Side-chain replacements in a nanobody directed at ribonuclease VapC

The starting design was a nanobody (VHH) of 113 residues, modelled with all three CDRs against a largely helical face of ribonuclease VapC from Alphaproteobacteria. Every structure described here was predicted, and every outcome was computed from such structures rather than measured.

Target sequence: MIAIDTNIVVRLLTRDEAQWARAHALVRDNEVFVASTVVLEADWVLRSVHRYARQEIVRALEMFSRLPRVRFQEPERVAAALQMAGEGVDLADALHLAAADGCEALVTFDRRFARLAAGARPPVREP

Starting nanobody: EVQLVESGGGVVQPGGSLRLSCVASRIGYSLIRVAWYRQTPGNQRDWLATIGVLGKANYADSVKGRFTVSRDNAKNTVYLQMNSLRPEDTALYYCRDDINEYWGQGTLVTVSS

The predicted pose of the binder on its target:
């Protein structure tokens, strides 16, 4: 099993021919591990640099996570975060909430996040 | 084992249109990067178009402007819209999963007057 970084993930999800063969060979020849920090960074890069829509990125990461030779760090937490992001929560916020499992609450100044995450565990509340 | 499944082939007149579909045989197998090919008897498969999961597509010069590849990620389905069809487009059309190199069995398109 090898770990892959954000640049490998981005090349696999986009149509970049220049590096495709190299990125593809890694997934063809190995079990690959994707850290949660890579998921977070890939979301930022795809949204900010490549200008993909948030819902497209969430769907693509979810679909990538289901490939047989791809292993996400804490896959149940990341899957829950991707599901919540598909419902309109920012993926970074959803990942933070998934990581807060076992805490009393996730406290935020973001009223929209608190509203969208109503009923989540732990509770999301304003200060 | 996963196979891809093409559908939507048939007989059309020159100038006509067809839309082909590509799905995976196994529910839950994500189509991350899919390519379309076509083959005539006695020839190699010719690459036509490729689309990534984020919807960006590339085309062979021979079909650019007439063929459009698209996808619906919610349905895990890839499409090939073929417009302004010509008799030379008559072929067996295949989709291929580029990640794990799975092929379909093909769908026949016949363009004849």
């Amino acid at each position: 099993m090898i770990a892959i970084d954000t640049n490998i993930v981005v090349r696999l999800l986009t149509r970049d021919e220049a590096q495709w063969a190299r990125a593809h060979a890694l997934v063809r020849d190995n079990e690959v591990f994707v850290a949660s920090t890579v998921v977070l960074e890939a979301d930022w890069v795809l949204r900010s640099v490549h200008r993909y829509a948030r819902q497209e990125i969430v769907r693509a990461l979810e679909m990538f996570s289901r490939l047989p030779r791809v292993r996400f760090q804490e896959p149940e937490r990341v899957a829950a975060a991707l599901q919540m992001a598909g419902e309109g929560v920012d993926l970074a916020d959803a990942l933070h909430l998934a990581a807060a499992d076992g805490c009393e609450a996730l406290v935020t100044f973001d009223r929209r996040f608190a509203r969208l995450a109503a009923g989540a565990r732990p509770p999301v509340r304003e200060p | 084992e996963v196979q891809l499944v093409e559908s939507g082939g048939g007989v059309v007149q020159p100038g006509g249109s067809l839309r082909l579909s590509c799905v995976a045989s196994r529910i839950g197998y994500s189509l991350i990067r899919v390519a379309w090919y076509r083959q005539t008897p006695g020839n190699q498969r010719d690459w036509l178009a490729t689309i990534g999961v984020l919807g960006k597509a590339n085309y062979a010069d021979s079909v650019k402007g007439r063929f459009t590849v698209s996808r619906d990620n919610a349905k895990n389905t890839v499409y090939l819209q073929m417009n302004s069809l010509r008799p030379e487009d008559t072929a067996l059309y295949y989709c291929r999963d580029d990640i794990n190199e799975y092929w379909g069995q093909g769908t026949l398109v016949t363009v004849s007057s």

Numbering is sequential along each chain, without an antibody scheme. CDR1 lay across target Met63, Phe64, Leu67 and Pro68 and reached Glu17 and Trp20. CDR2 met target Leu13, Arg15, Leu46, Tyr52, Glu56, Ala60 and Met63, while CDR3 lay beside target Trp20 and His24. Each variant was made from, and compared with, the best design so far, termed the incumbent.

(1) Ile99Thr altered a CDR3 residue that rested against target Trp20 and hydrogen-bonded through its backbone to His24. The variant ranked lower and was discarded. Thr99 kept the hydrogen bond and touched target Leu67 but lost Trp20. The smaller, more polar side chain probably covered the indole poorly, and a new salt bridge from binder Glu101 to target Arg28 did not compensate.

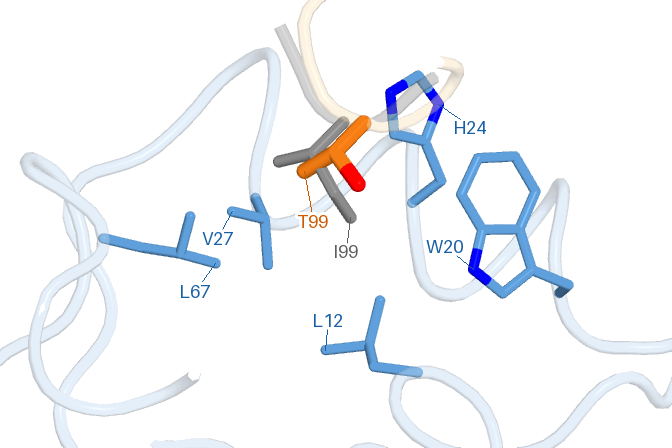
Ile99Thr near target Trp20, His24 and Leu67, with the old side chain gray, the new one orange and target residues blue, as in all close-ups. Each close-up shows one of several predicted models, with close polar atoms joined by dashes; the text counts only contacts that most of the models share.

(2) In CDR2, Asn58Asp placed a negative charge on a residue that touched target Arg15. The replacement was predicted to be tolerated, without benefit, and was not kept. Asp58 added a salt bridge to Arg15, but an ion pair on an exposed loop may barely repay the cost of displacing water.

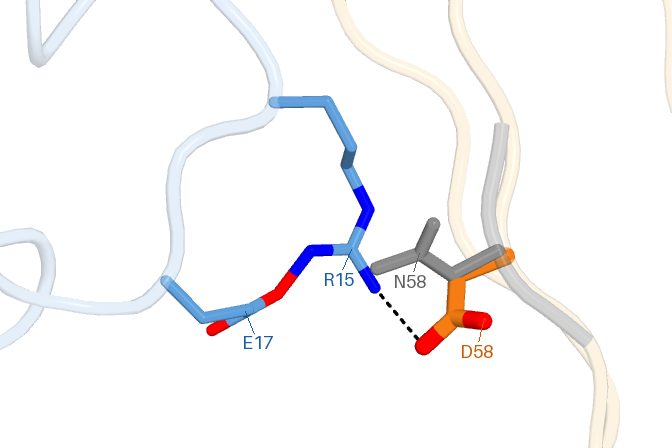
Asn58Asp with target Arg15 and Glu17.

(3) Val53Leu lengthened a CDR2 side chain seated among target Leu13, Ala60 and Met63. Predicted affinity fell sharply, and valine was retained. Leu53 no longer touched Leu13, while binder Ile32 lost target Phe64 and binder Lys56 lost target Arg15. The site apparently suited a compact, β-branched residue, and the longer leucine may have displaced the loop.

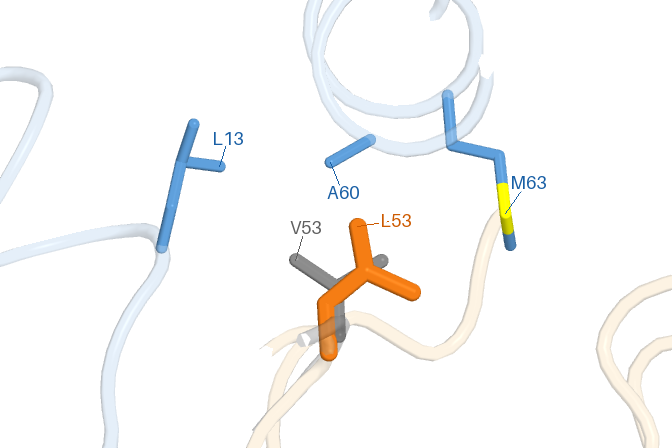
Val53Leu among target Leu13, Ala60 and Met63.

(4) The neighboring CDR2 leucine, which contacted target Leu13, Leu46, Tyr52, Glu56 and Ala60, was changed by Leu54Lys. This was predicted to be severely damaging and was rejected. The complex could not be modelled reliably, so no new contacts were assigned. A charge was probably unwelcome in this mostly nonpolar pocket, despite the nearby Glu56.

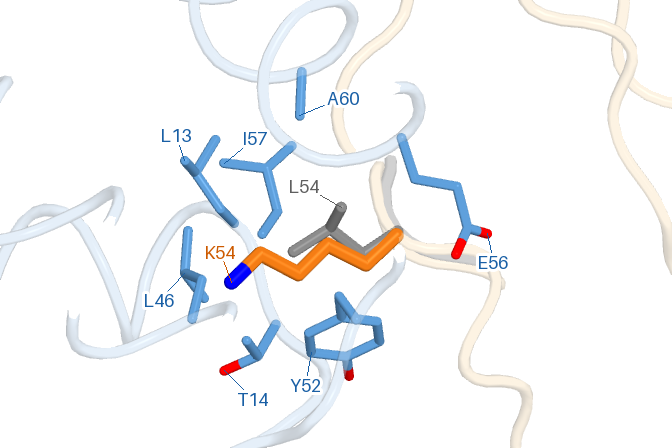
Leu54Lys, laid onto the earlier design's pose, with target Leu13, Leu46, Tyr52, Glu56 and Ala60.

(5) Glu101Asp shortened a CDR3 residue that lay against target His24. Predicted affinity was essentially unchanged, and the incumbent stood. Asp101 only grazed target His24 and Arg28, suggesting that the original contact had contributed little in this background.

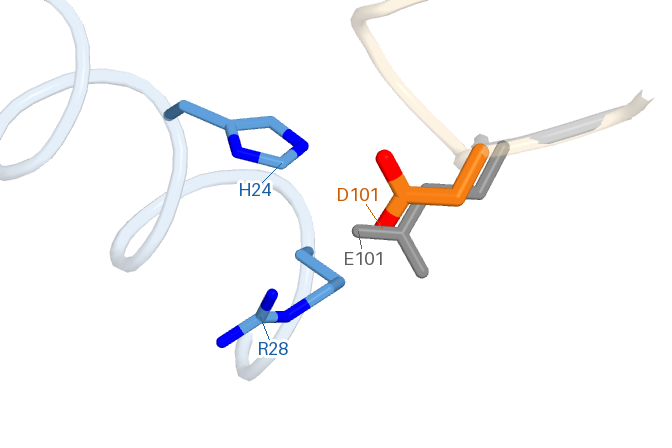
Glu101Asp beside target His24 and Arg28.

(6) Ser30Pro removed a CDR1 serine that touched target Met63 and hydrogen-bonded to its backbone. The variant ranked higher and became the incumbent. Pro30 lay against target Met63, Arg66 and Leu67, and the backbone of binder Gly28 gained a hydrogen bond to Arg66. The ring probably offered a better nonpolar fit to the end of the helix and may have stiffened CDR1, outweighing the lost serine bond.

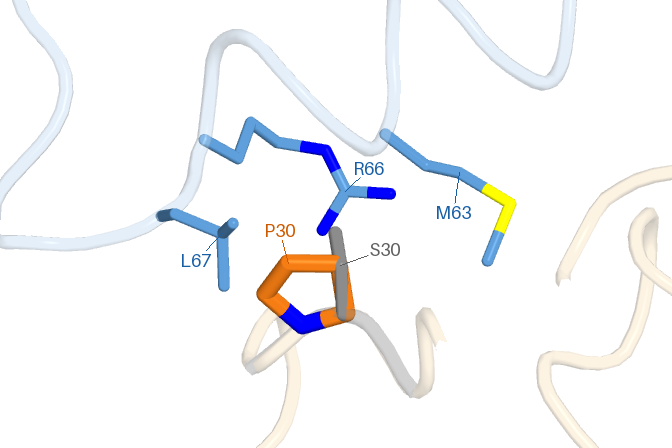
Ser30Pro with target Met63, Arg66 and Leu67.

(7) Asn100Tyr introduced an aromatic ring at a CDR3 position that had only brushed target Leu67 and Pro68. Predicted affinity rose, and the replacement was carried forward. Tyr100 spread over target Arg28, Leu67, Pro68 and Arg69 and hydrogen-bonded to the Arg69 backbone, while binder Glu101 gained a salt bridge to target Arg28. Tyrosine plausibly filled unused space, its ring covering nonpolar surface while a polar contact fixed its position.

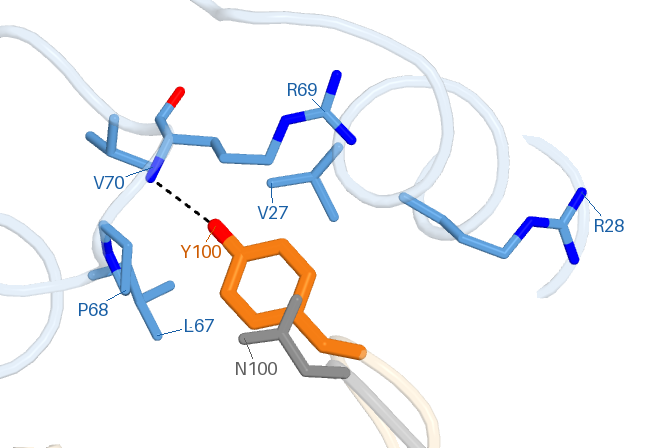
Asn100Tyr with target Val27, Arg28, Leu67, Pro68 and Arg69.

(8) Ile32Phe enlarged a CDR1 residue that contacted target Met63, Phe64 and Leu67. The variant ranked below the incumbent and was dropped. Phe32 kept those partners and also reached target Leu12 and Leu13. Binder Arg33 and Leu54 gained target Arg15 and Thr14, respectively, but binder Tyr29 lost Leu67, and binder Lys56 and Asn58 lost Arg15. The ring may have been too bulky to fit without shifting the surrounding loops.

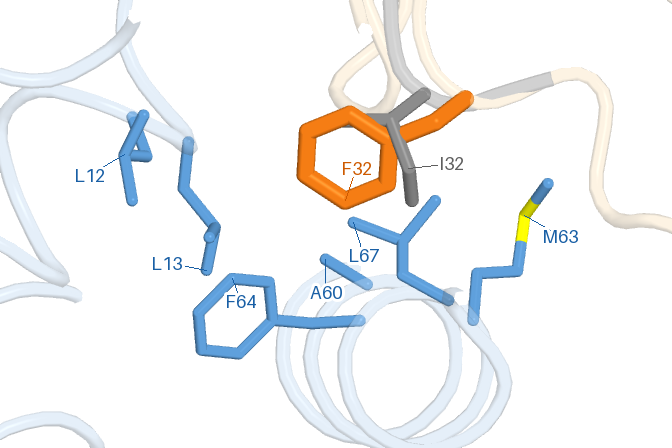
Ile32Phe among target Leu12, Leu13, Met63, Phe64 and Leu67.

(9) Lys56Asn neutralized a CDR2 residue lying against target Arg15 and Tyr52. The ranking hardly moved, and lysine stayed. Asn56 still touched Arg15 and hydrogen-bonded to Tyr52. This position seemed peripheral enough for either polar side chain to serve.

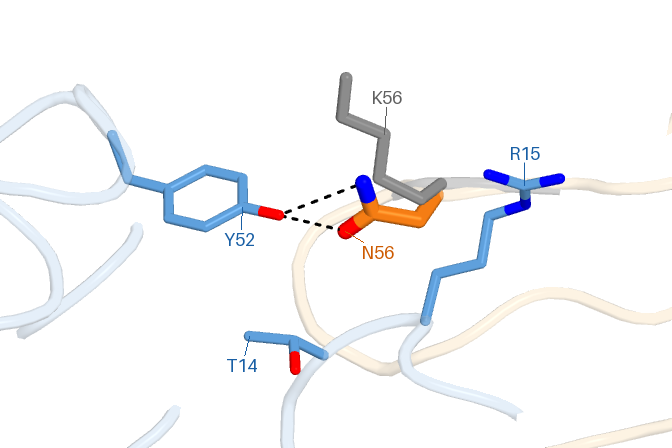
Lys56Asn near target Thr14, Arg15 and Tyr52.

(10) In CDR1, Arg33Asn replaced an arginine that formed a salt bridge with target Glu17 and leaned on Trp20. The change was predicted to be neutral and was not adopted. Asn33 instead hydrogen-bonded to the target Leu12 backbone and touched Arg15. Binder Thr50 gained target Arg15 and binder Leu54 gained Thr14 and Leu46, whereas binder Lys56 and Asn58 lost contacts. Gains and losses presumably balanced, and the Glu17 salt bridge appeared dispensable.

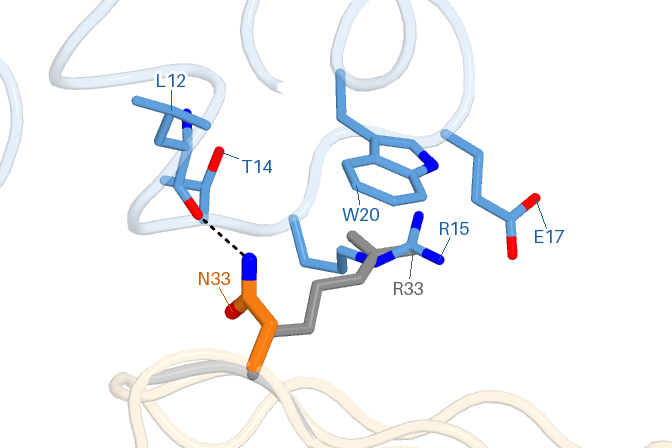
Arg33Asn with target Leu12, Arg15, Glu17 and Trp20.

(11) Arg33Asn/Gly52Ser/Asp98Glu/Ile99Met changed all three CDRs. Binder Arg33 had engaged target Glu17 and Trp20, and Gly52 had no consistent partner. Binder Asp98 and Ile99 had backbone hydrogen bonds to target His24, with Ile99 also touching Trp20 and Leu67. The combination was predicted to be advantageous and became the incumbent. Asn33 bonded to the target Leu12 backbone and touched Arg15 and Trp20, and Ser52 met target Thr14. Both His24 bonds persisted, while Glu98 added Trp20 and a salt bridge to Arg15, and Met99 extended to Val27. Binder Ile32 lost target Phe64, and binder Lys56 lost Arg15 and Tyr52. The longer CDR3 side chains may have improved coverage, but no single replacement could be credited, and Arg33Asn alone had been neutral.

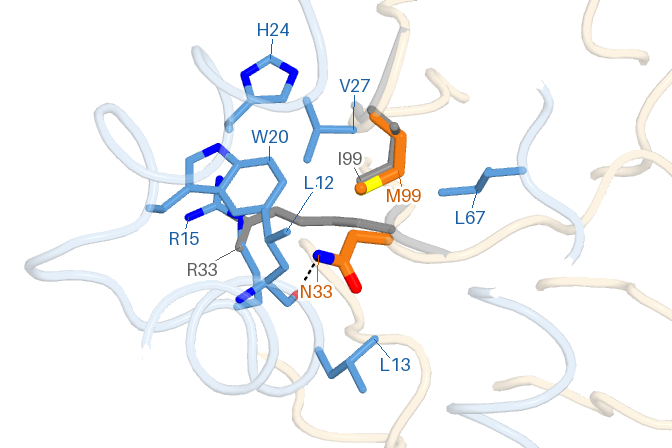
Ile99Met and Arg33Asn with target Leu12, Arg15, Trp20, His24, Val27 and Leu67.

(12) Gly28Thr/Tyr29Trp/Thr50Lys/Glu101Pro altered residues that contacted, in order, target Arg66, the Leu67 and Pro68 pair, Arg15, and the His24 and Arg28 pair. Predicted affinity was much lower, and the set was discarded. Thr28 preserved the backbone bond to Arg66, but Trp29 touched only Pro68 and Pro101 had no lasting contact. Lys50 formed a salt bridge with target Glu17 while placing its charge close to Arg15. Repulsion there and loss of the Arg28 salt bridge were both plausible causes, though neither was isolated.

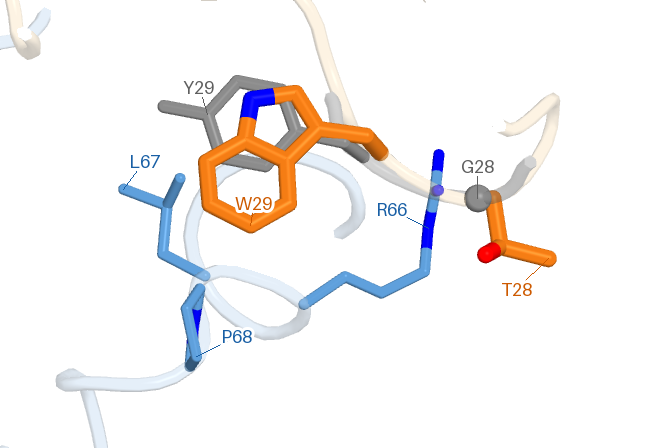
Tyr29Trp and Gly28Thr with target Arg66, Leu67 and Pro68.

(13) Leu54Arg altered the CDR2 leucine then surrounded by target Leu13, Thr14, Leu46, Tyr52, Glu56 and Ala60. Predicted affinity fell, and leucine was kept. Arg54 stayed against Tyr52, formed a salt bridge with Glu56 and hydrogen-bonded to the backbone of target His50 and Arg51, but lost the other pocket residues. As with lysine, a charged side chain seemed unable to substitute for nonpolar filling, even with polar partners available.

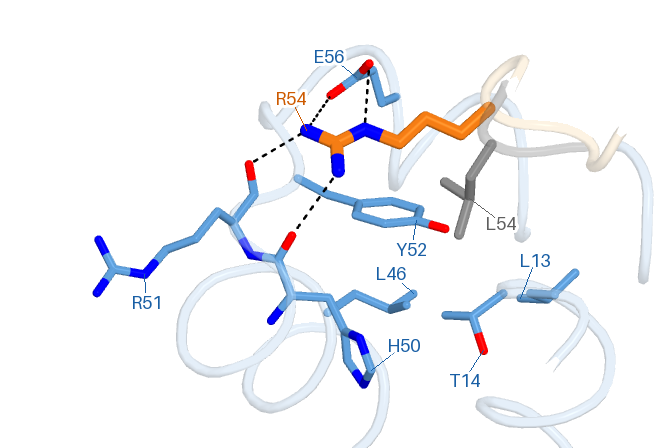
Leu54Arg with target Leu13, Leu46, His50, Arg51, Tyr52 and Glu56.

(14) Pro30Ile/Asn33Arg/Glu98Tyr/Glu101Ser removed the proline lying on target Met63, Arg66 and Leu67, the asparagine bonded to the Leu12 backbone, and the glutamates paired with Arg15 and Arg28. The variant ranked far lower and was not pursued. Ile30 lost Leu67, and binder Gly28 and Tyr29 lost their target contacts. Arg33 bonded to the target Thr14 backbone and Tyr98 retained Trp20 and His24, but both salt bridges disappeared, with Ser101 left unengaged. A loosened CDR1 and the missing acidic groups may both have contributed.

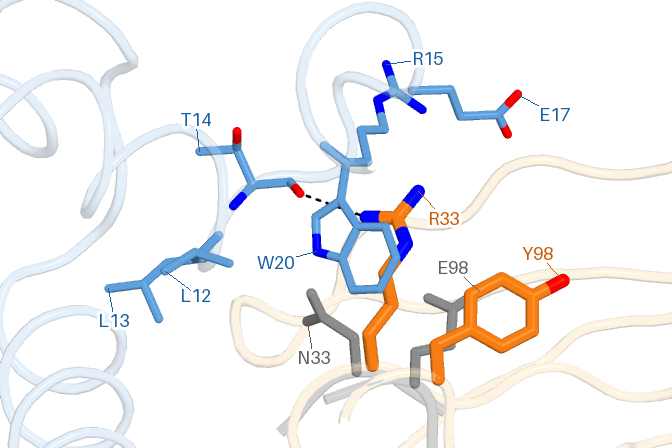
Asn33Arg and Glu98Tyr with target Leu12, Thr14, Arg15, Glu17 and Trp20.

(15) Pro30Met/Val53Met/Met99Thr/Glu101Asn affected two residues flanking target Met63, the methionine spanning Trp20, Val27 and Leu67, and the glutamate beside His24 and Arg28. The combination was predicted to be highly damaging, leaving the incumbent in place. No dependable binding mode emerged, so contacts could not explain the result. A longer residue at binder position 53 and threonine at 99 had each been unfavorable earlier, making them reasonable but unproven suspects.

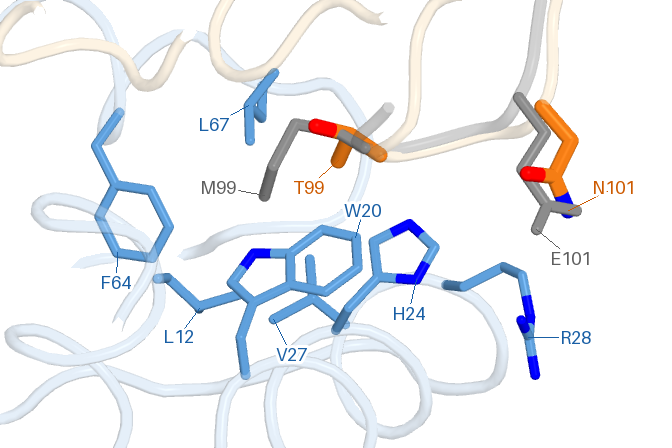
Met99Thr and Glu101Asn with target Trp20, His24, Val27, Arg28 and Leu67.

(16) Asn58Arg extended a CDR2 residue that by then only skimmed target Glu17. It was predicted to be tolerated, with no gain, and was not retained. Arg58 formed a salt bridge with Glu17, while binder Thr50 lost target Arg15 and binder Leu54 lost Leu46. Either charge at this position had thus found a partner without improving the ranking, consistent with an exposed edge of the interface.

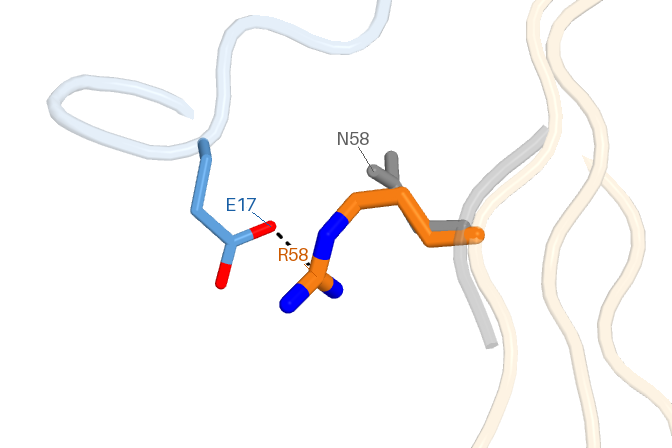
Asn58Arg beside target Glu17.

(17) Ser52Leu put a larger, nonpolar side chain on a CDR2 residue touching target Thr14. Predicted affinity was lower, and serine remained. Leu52 contacted both Thr14 and Arg15, but binder Asn33 lost target Arg15 and Trp20, and binder Thr50 lost Arg15. Leucine probably crowded this target loop and disturbed the neighboring contacts.

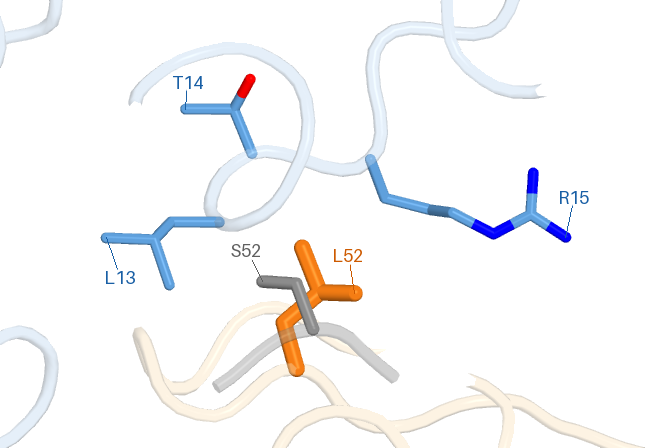
Ser52Leu near target Leu13, Thr14 and Arg15.

The best design overall was variant 11, which carried Ser30Pro/Arg33Asn/Gly52Ser/Asp98Glu/Ile99Met/Asn100Tyr relative to the start. It ranked far higher than the starting design, and its interface was predicted with confidence.

Final nanobody: EVQLVESGGGVVQPGGSLRLSCVASRIGYPLINVAWYRQTPGNQRDWLATISVLGKANYADSVKGRFTVSRDNAKNTVYLQMNSLRPEDTALYYCRDEMYEYWGQGTLVTVSS

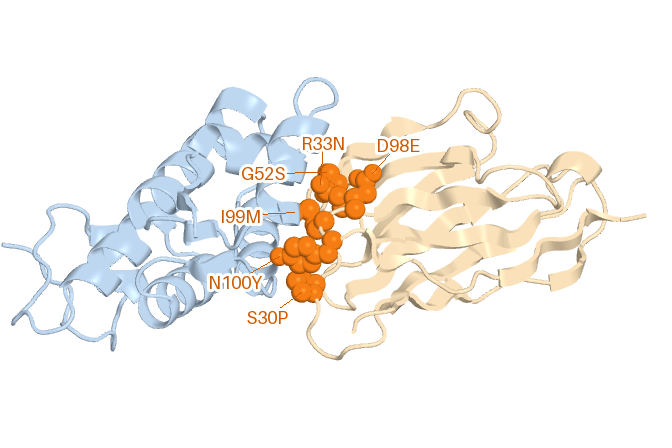
The whole final complex, with the target pale blue, the binder pale orange and the side chains that differ from the start as orange spheres.

The predictions favored a closely fitted nonpolar center. Binder position 54 called for leucine in the pocket lined by target Leu13, Leu46, Tyr52 and Ala60, and position 53 for compact valine against target Leu13, Ala60 and Met63. In CDR1, isoleucine at 32 and proline at 30 suited the surface around target Met63 and Leu67. In CDR3, the preferred residues were a sizeable nonpolar one at 99 against target Trp20, and tyrosine at 100 across target Leu67, Pro68 and Arg69.

Around this center, the best model had asparagine at binder position 33, a small residue at 52, and glutamates at 98 and 101 facing target Arg15 and Arg28, although the individual value of those salt bridges was not established. Binder positions 56 and 58 accepted the polar alternatives tried, and new hydrogen bonds or ion pairs there brought no predicted gain. The predictions argued against positive charge at 54, threonine at 99, and added bulk at 32, 52 or 53, even where the larger side chain reached more of the target.